How does a small helical protein grip a surface where greasy side chains, exposed backbone and long, charged lysines lie close together? Nonpolar groups gain from being covered, while polar groups need a partner to replace any water they lose. This is the problem facing a 69-residue minibinder against a PAS domain-containing protein from Hoeflea. All structures and binding effects here are computed, and none is measured.

Target sequence: MTTHIAPSDFLLPARVHSRIDAFYALWRENCRGGLPEAAQFNLTLLSSTYPLLARIGMDAAGKTLMWRDVAHAGHWPFKTPVKGRPVLQSVPVASIKRVVAAFQQTLSSGIPDYYEATSWSNDGQTVSMARIAVPVSGKSGRELLAYWEVL

Starting binder: MTGWTYYLYAYIFARQKGDIKLADKIFEKSDEIDLDKELDFEEFQEIMSKLIPDFSDFTLESFEKIANQ

Here is the predicted structure of the unmutated complex.
Amino acid sequence: MTTHIAPSDFLLPARVHSRIDAFYALWRENCRGGLPEAAQFNLTLLSSTYPLLARIGMDAAGKTLMWRDVAHAGHWPFKTPVKGRPVLQSVPVASIKRVVAAFQQTLSSGIPDYYEATSWSNDGQTVSMARIAVPVSGKSGRELLAYWEVL
Amino acid sequence: MTGWTYYLYAYIFARQKGDIKLADKIFEKSDEIDLDKELDFEEFQEIMSKLIPDFSDFTLESFEKIANQ
């Protein structure tokens, strides 16, 4: 059954970081007639503008969130994502329940998710981050692109 | 409550303690659990204790604490 993806059911807050807004707009431009194909987003090319960008999908069993592609980015403020490894291994423990729920909801509903939170860095410094997750069509089913911005 | 939920909260528990080896074992052994099966905590604890010798530190109290976060 095809789920209607209606970006209008999701609204970014009025004031977000300009790169969050730009990334969401880029995704929106590619939503012509349905979810954009994951292949339309070249993370290597996008990494110069969106350094904390990754593509996430489910494993074959449909149970584990996996890093499917990772931009060759600067400094990740959490454990560096590694293509082919579980997402959970990178997510700060305080955020696991929220991140899993948000990503699973985007994968199941096809609706983007936006969240702002304070996070901890490996240096013990507090870092504020924004996260936008947008759905895309992968070869083996729905996936998402997640972009983080240090605030 | 399903095996998936108990597994996830056990994983969180291990991460909160900084016990990376336990966290990795819990993740590795998730393939040996029927994650869709309805379980009570005692059933889950029994299954995992057979799979991971040091699993006994994940108690019902620990589970409930994480569930209420």

In the starting model, the binder's first helix lies against target L88, V93, I96, K97, V100 and Q104. Its second helix and the following loop meet target K63, T64 and P86, and its C-terminal backbone hydrogen-bonds to target K97. Each design makes swaps in the current lead, the best binder so far, beginning with this one.

What happens with Y to I at position 11 and Q to M at position 16?

Prediction: The pair is expected to hurt. In the binder's first helix, Y11 rests against target L88 and I96, and Q16 against target V93. The variant cannot be placed reliably, so its contacts are unknown. Losing the broad aromatic ring may matter, but neither swap is tested alone.

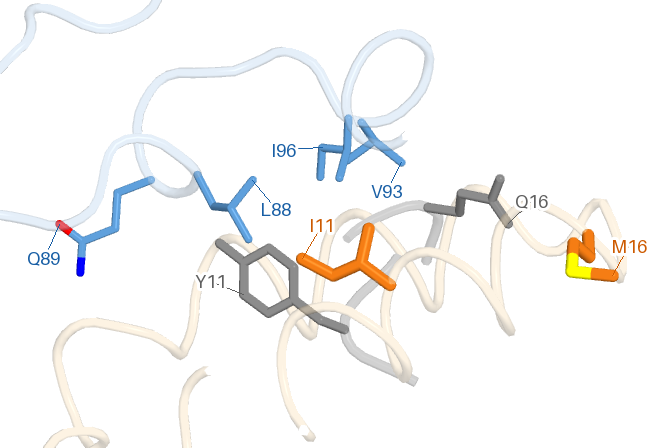
Y to I at position 11 and Q to M at position 16 near target L88, V93 and I96, with old side chains gray, new ones orange and target residues blue. Each close-up shows one of several predicted models, with close polar atoms joined by dashes; the discussion ignores those that don't recur across predictions.

How about F to M at position 27 with I to V at position 66?

Prediction: This design is strongly favored by the calculation and becomes the current lead. In the second helix, binder F27 touches target T64 and P86, whereas methionine keeps only P86. Position 66, in the fourth helix, retains its backbone hydrogen bond to target K97, and binder L8 gains contact with target V100. A flexible methionine may let the helices settle better, although the credit cannot be divided between the swaps.

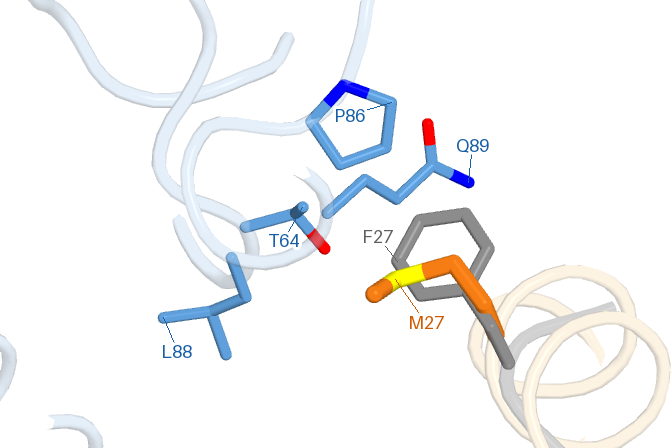
F to M at position 27, with target T64, P86, L88 and Q89.

What does L to Q at position 35 do?

Prediction: The swap is expected to reduce affinity. This binder loop residue lies against target K63 both before and after. Lysine has a hydrocarbon stem beneath its charged tip, and leucine probably suits that stem better than a polar amide does.

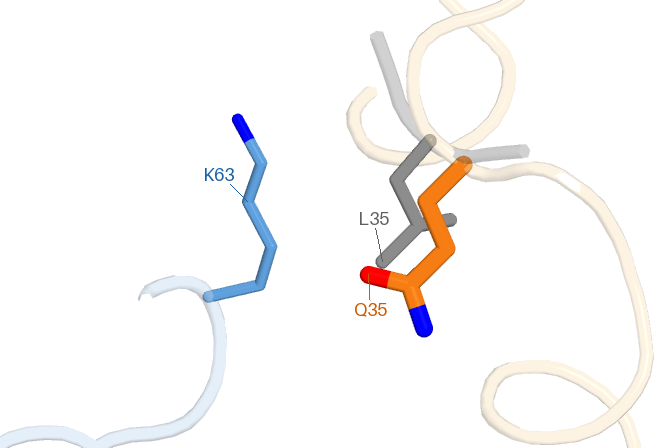
L to Q at position 35, beside target K63.

What follows from D to E at position 24, S to T at position 30 and D to E at position 34?

Prediction: Together they are predicted to be deleterious. Binder position 24 loses its faint contact with target Q89, T30 brushes target K63 as well as T64, and E34 just reaches that lysine. Binder L8 gains packing against target I96, and binder I33 a backbone hydrogen bond to target K63. These contacts do not explain the setback.

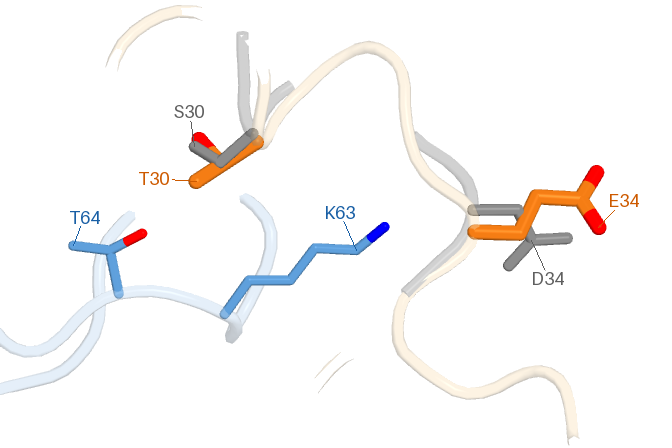
S to T at position 30 and D to E at position 34, near target K63 and T64.

How does the binder fare with Y to R at position 11 and L to A at position 35?

Prediction: It is expected to be a much weaker binder, and no dependable complex emerges. The swaps remove the ring covering target L88 and I96 and shorten the side chain lying on target K63. A charge facing nonpolar residues and the loss of loop packing could both contribute.

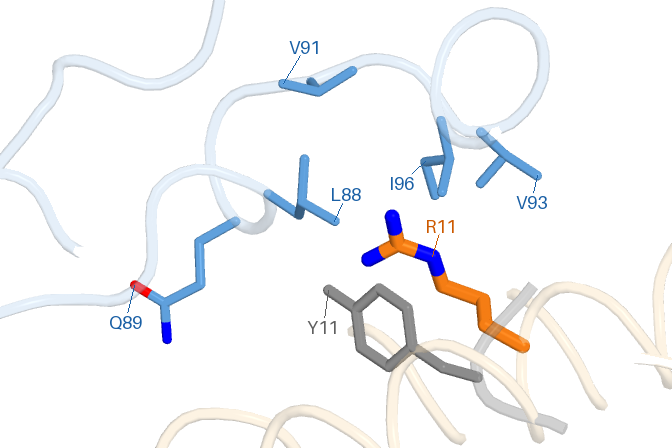
Y to R at position 11, with target L88, V91, V93 and I96.

What is the effect of L to Y at position 8?

Prediction: This single swap is strongly disfavored by the calculation. In the current lead, L8 of the first helix sits against target V100, while the tyrosine variant finds no convincing placement. The likely reason is that a space suited to leucine cannot take a longer, rigid ring with a polar tip.

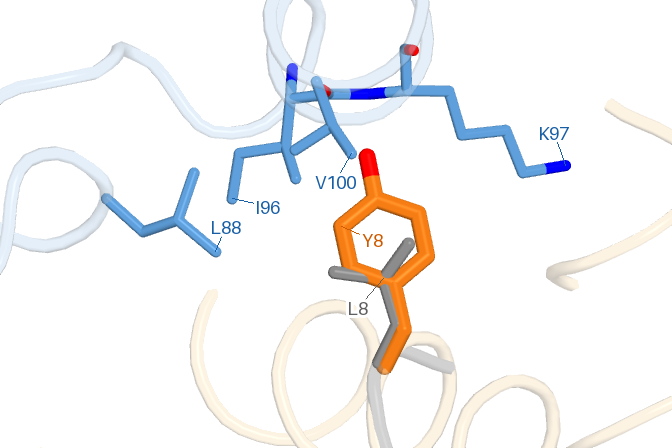
L to Y at position 8, laid onto the earlier design's pose, with target L88, I96, K97 and V100.

What comes of S to K at position 30, L to D at position 35 and V to E at position 66?

Prediction: The combination is expected to reduce affinity sharply. Binder K30 forms a salt bridge with target D59 and packs against target T64, which serine only grazes. Binder D35 adds a salt bridge to its contact with target K63, I33 gains a backbone bond to that lysine, and E66 keeps the backbone bond to target K97. However, binder L8 loses target V100, and binder A67 loses its bond to target K97. Exposed charge pairs may repay too little to cover such losses.

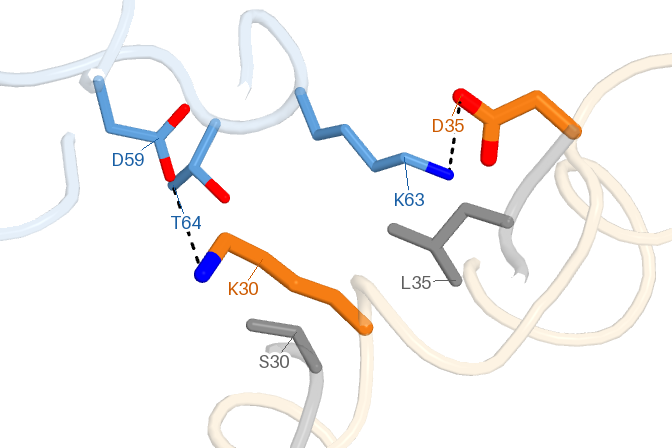
S to K at position 30 and L to D at position 35, with target D59, K63 and T64.

What about M to F at position 27, A to I at position 67 and Q to E at position 69?

Prediction: This set is predicted to be highly deleterious. Beforehand, binder M27 meets target P86, while the A67 backbone bonds to target K97 and Q69 skims it. Afterward, the binding arrangement is uncertain. The result fits a preference for methionine over phenylalanine, but the C-terminal swaps could also be responsible.

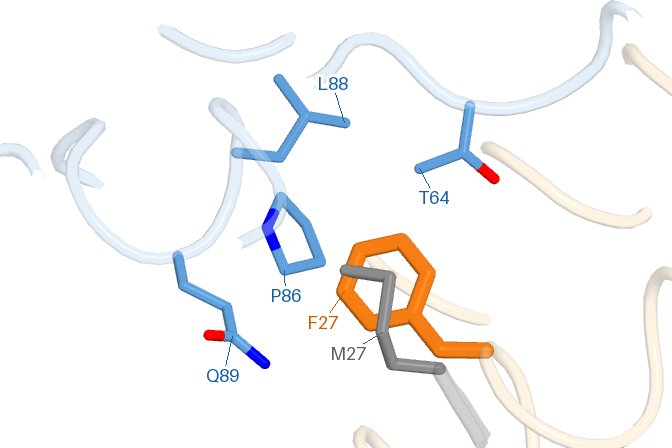
M to F at position 27, near target T64, P86, L88 and Q89.

How do W to I at position 4, Y to F at position 11 and R to I at position 15 play out?

Prediction: They are expected to hurt badly, and the model gives no trustworthy pose. All lie in the first helix, where W4 covers target V100 and Q104, and Y11 covers target L88 and I96. Binder R15 leans on target V93 and hydrogen-bonds to the backbone of target L88 and V91. An isoleucine side chain cannot make those bonds, which is one plausible cause.

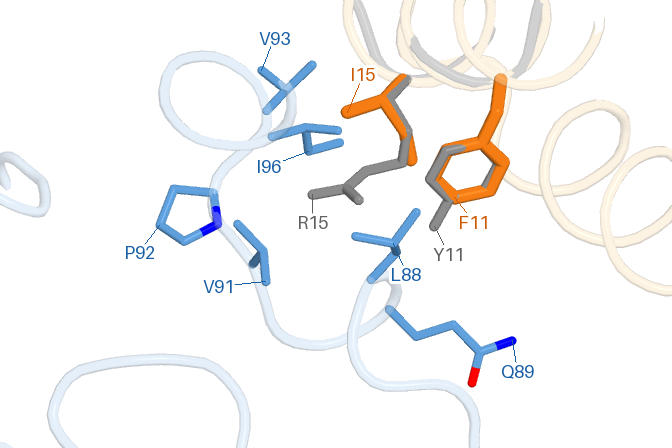
R to I at position 15 and Y to F at position 11, laid onto the earlier design's pose, with target L88, V91, V93 and I96.

What does Y to W at position 7 bring?

Prediction: The swap is expected to enhance affinity, and this design becomes the current lead. Either ring, projecting from the first helix, makes only glancing contact with target T64. Tryptophan might fill space at the edge or support the binder's own fold, but the contacts offer no clear explanation.

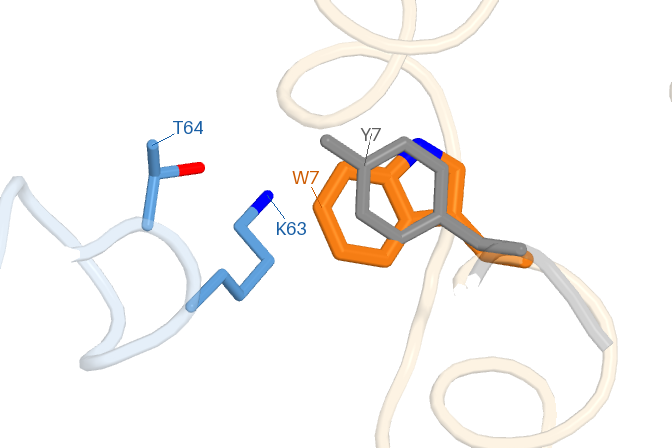
Y to W at position 7, beside target K63 and T64.

And D to E at position 31 with I to M at position 33?

Prediction: The pair is predicted to be neutral, so the current lead stays. Binder position 31, in the second helix, still holds a negative charge near target D59. Loop position 33 has no lasting target contact with either side chain. The chemistry the target sees is thus little changed.

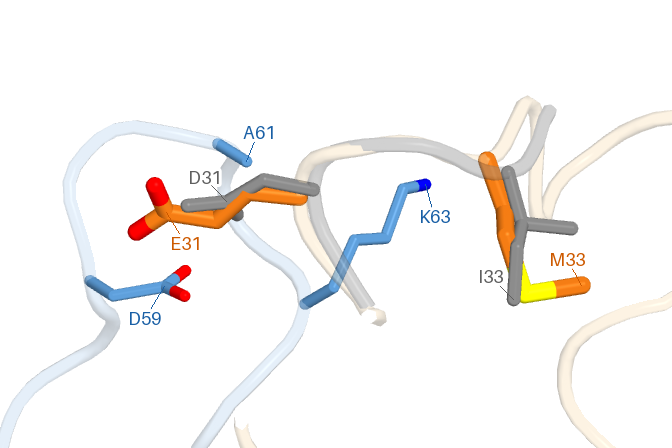
D to E at position 31 and I to M at position 33, with target D59, A61 and K63.

What results from G to N at position 18, S to F at position 30 and M to I at position 48?

Prediction: This design is expected to be a weaker binder. Position 30 trades a light touch on target T64 for packing against target K63. Binder positions 18, in a loop, and 48, in the third helix, make no consistent target contact before or after. The cost might lie within the binder's fold, though the contacts leave this open.

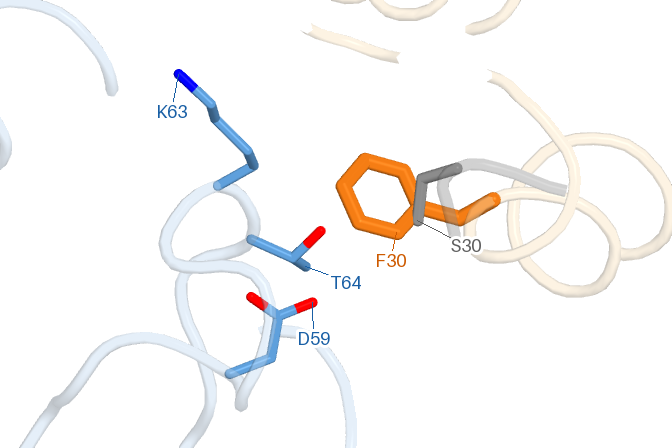
S to F at position 30, near target D59, K63 and T64.

How does the calculation treat L to F at position 8 with R to M at position 15?

Prediction: The pair is heavily disfavored, with no reliable bound structure. Phenylalanine puts a ring where binder L8 meets target V100, echoing the earlier tyrosine swap. Methionine could mimic arginine's stem against target V93, but it cannot donate hydrogen bonds to the backbone of target L88 and V91. Either change might be enough.

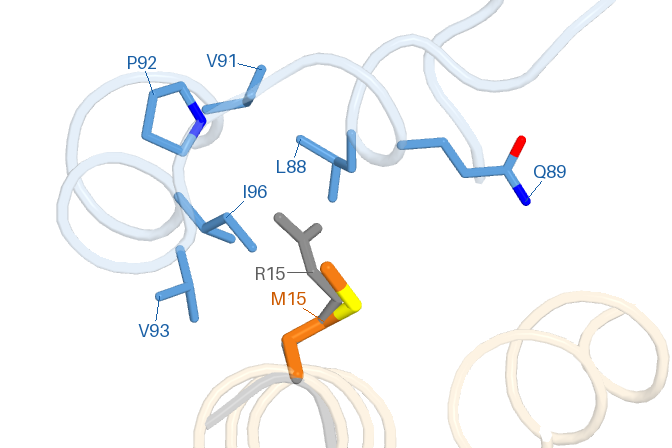
R to M at position 15, laid onto the earlier design's pose, with target L88, V91 and V93.

What happens with R to E at position 15 and D to E at position 24?

Prediction: These swaps are expected to reduce affinity greatly, and the variant's placement is unresolved. Binder D24 only brushes target Q89, whereas R15 bonds to the backbone of target L88 and V91. Backbone carbonyl oxygens welcome arginine's donors and would repel glutamate, making position 15 the likelier cause.

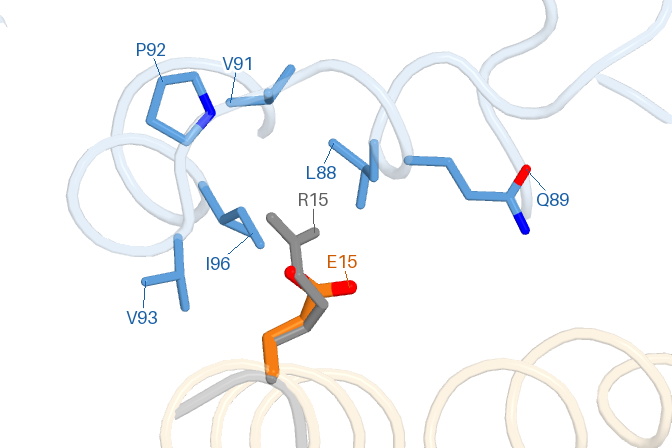
R to E at position 15, laid onto the earlier design's pose, with target L88, V91 and V93.

What about Y to F at position 11 with Q to N at position 69?

Prediction: The design is disfavored by the calculation. Binder Y11 contacts target I96 in the current lead, and phenylalanine adds target L88 and Q89. Binder M27 also reaches target Q89, while the terminal residue still just grazes target K97. The added packing does not explain the decline; the missing hydroxyl may matter, but its effect is not isolated.

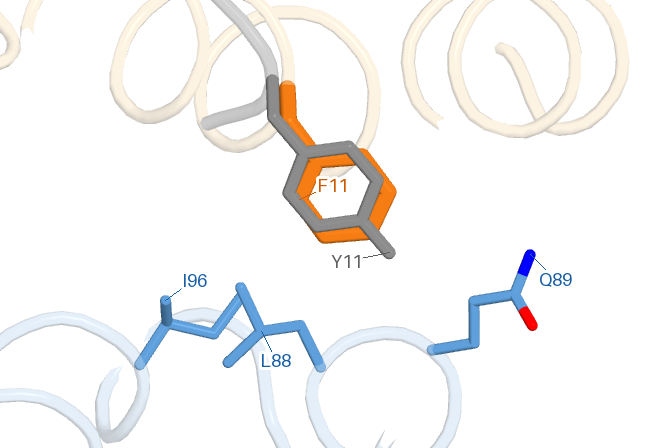
Y to F at position 11, with target L88, Q89 and I96.

Where do D to E at position 24 and L to R at position 35 take the design?

Prediction: They are expected to hurt. Position 24 again loses its slight contact with target Q89. Binder R35 stays against target K63 and bonds to the backbone of target G62, while binder Q16 gains packing on target V93 and binder I33 a backbone bond to target K63. Replacing leucine with a positive charge beside a lysine may outweigh these additions.

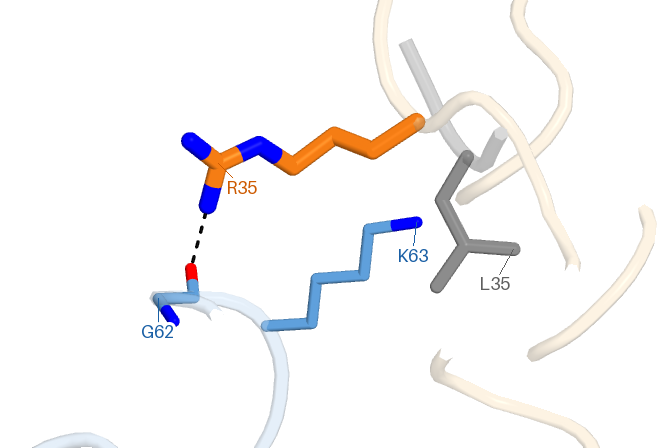
L to R at position 35, beside target G62 and K63.

What comes of W to Y at position 4, D to A at position 31 and A to K at position 67?

Prediction: The trio is predicted to be beneficial and becomes the current lead. Binder Y4 preserves the packing on target V100 and Q104 and adds a hydrogen bond to the latter. Alanine removes a negative charge near target D59, and position 67 goes from a marginal contact to a backbone bond with target K97. Binder S30 also gains a hydrogen bond to target T64. Better polar pairing and less repulsion are both plausible, and no single swap can claim the gain.

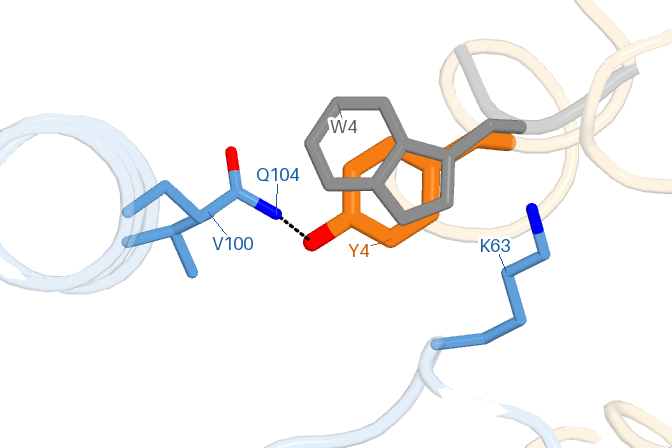
W to Y at position 4, with target K63, V100 and Q104.

What does M to H at position 27 do?

Prediction: The swap is predicted to be neutral and is not carried forward. Histidine keeps methionine's contacts with target P86 and L88 and adds target T64. Binder W7 now packs against target T64 and binder D24 bonds to target Q89, but binder S30 loses its bond to target T64. The gains and losses may roughly cancel.

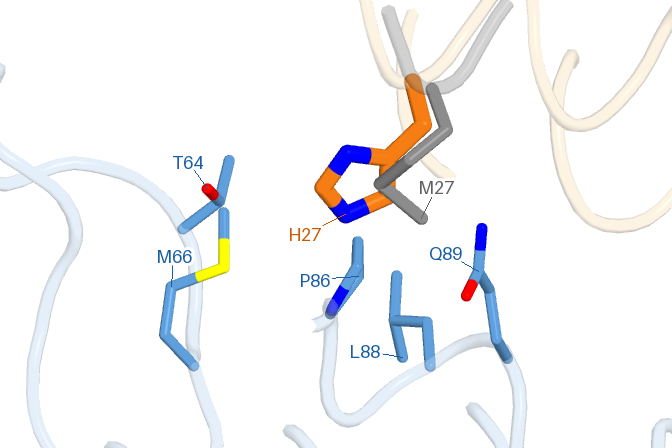
M to H at position 27, near target T64, M66, P86 and L88.

The best design overall carries W to Y at position 4, Y to W at position 7, F to M at position 27, D to A at position 31, I to V at position 66 and A to K at position 67. It is expected to be a much stronger binder than the start, and its interface is modelled with confidence.

Final binder: MTGYTYWLYAYIFARQKGDIKLADKIMEKSAEIDLDKELDFEEFQEIMSKLIPDFSDFTLESFEKVKNQ

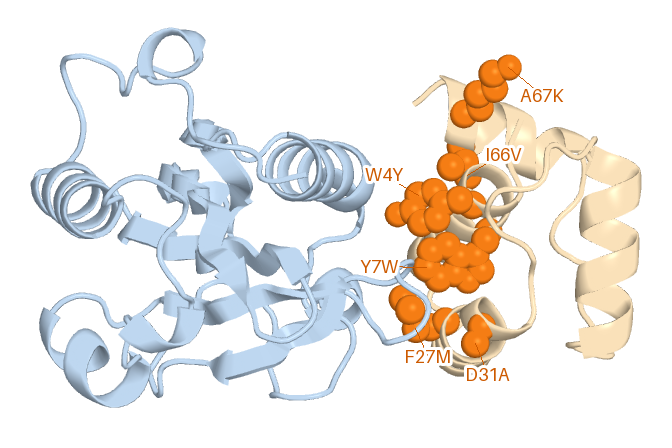
The final complex, with the target pale blue, the binder pale orange and side chains that differ from the start as orange spheres.

The predictions favor an interface built on the binder's first helix. It offers an aromatic ring at position 4 for target V100 and Q104, leucine at 8 for target V100, and tyrosine at 11 for target L88 and I96. Arginine at 15 supplies hydrogen bonds to the target backbone. Binder Y9 and I12, never swapped, add packing around target K97, and tryptophan is preferred to tyrosine at 7.

Around that helix, the calculations favor methionine or histidine at 27 against target P86 and L88, and leucine at 35 against target K63, which also pairs with binder D36. The best model has a small serine at 30 bonding to target T64, no charge at 31, and a C-terminal backbone available to target K97. The predictions argue against rings at 8 and polar or charged residues at 35. They also disfavor every design that replaces binder Y11, R15 or S30, although those swaps always come with others, and they warn against adding salt bridges at the expense of close nonpolar packing.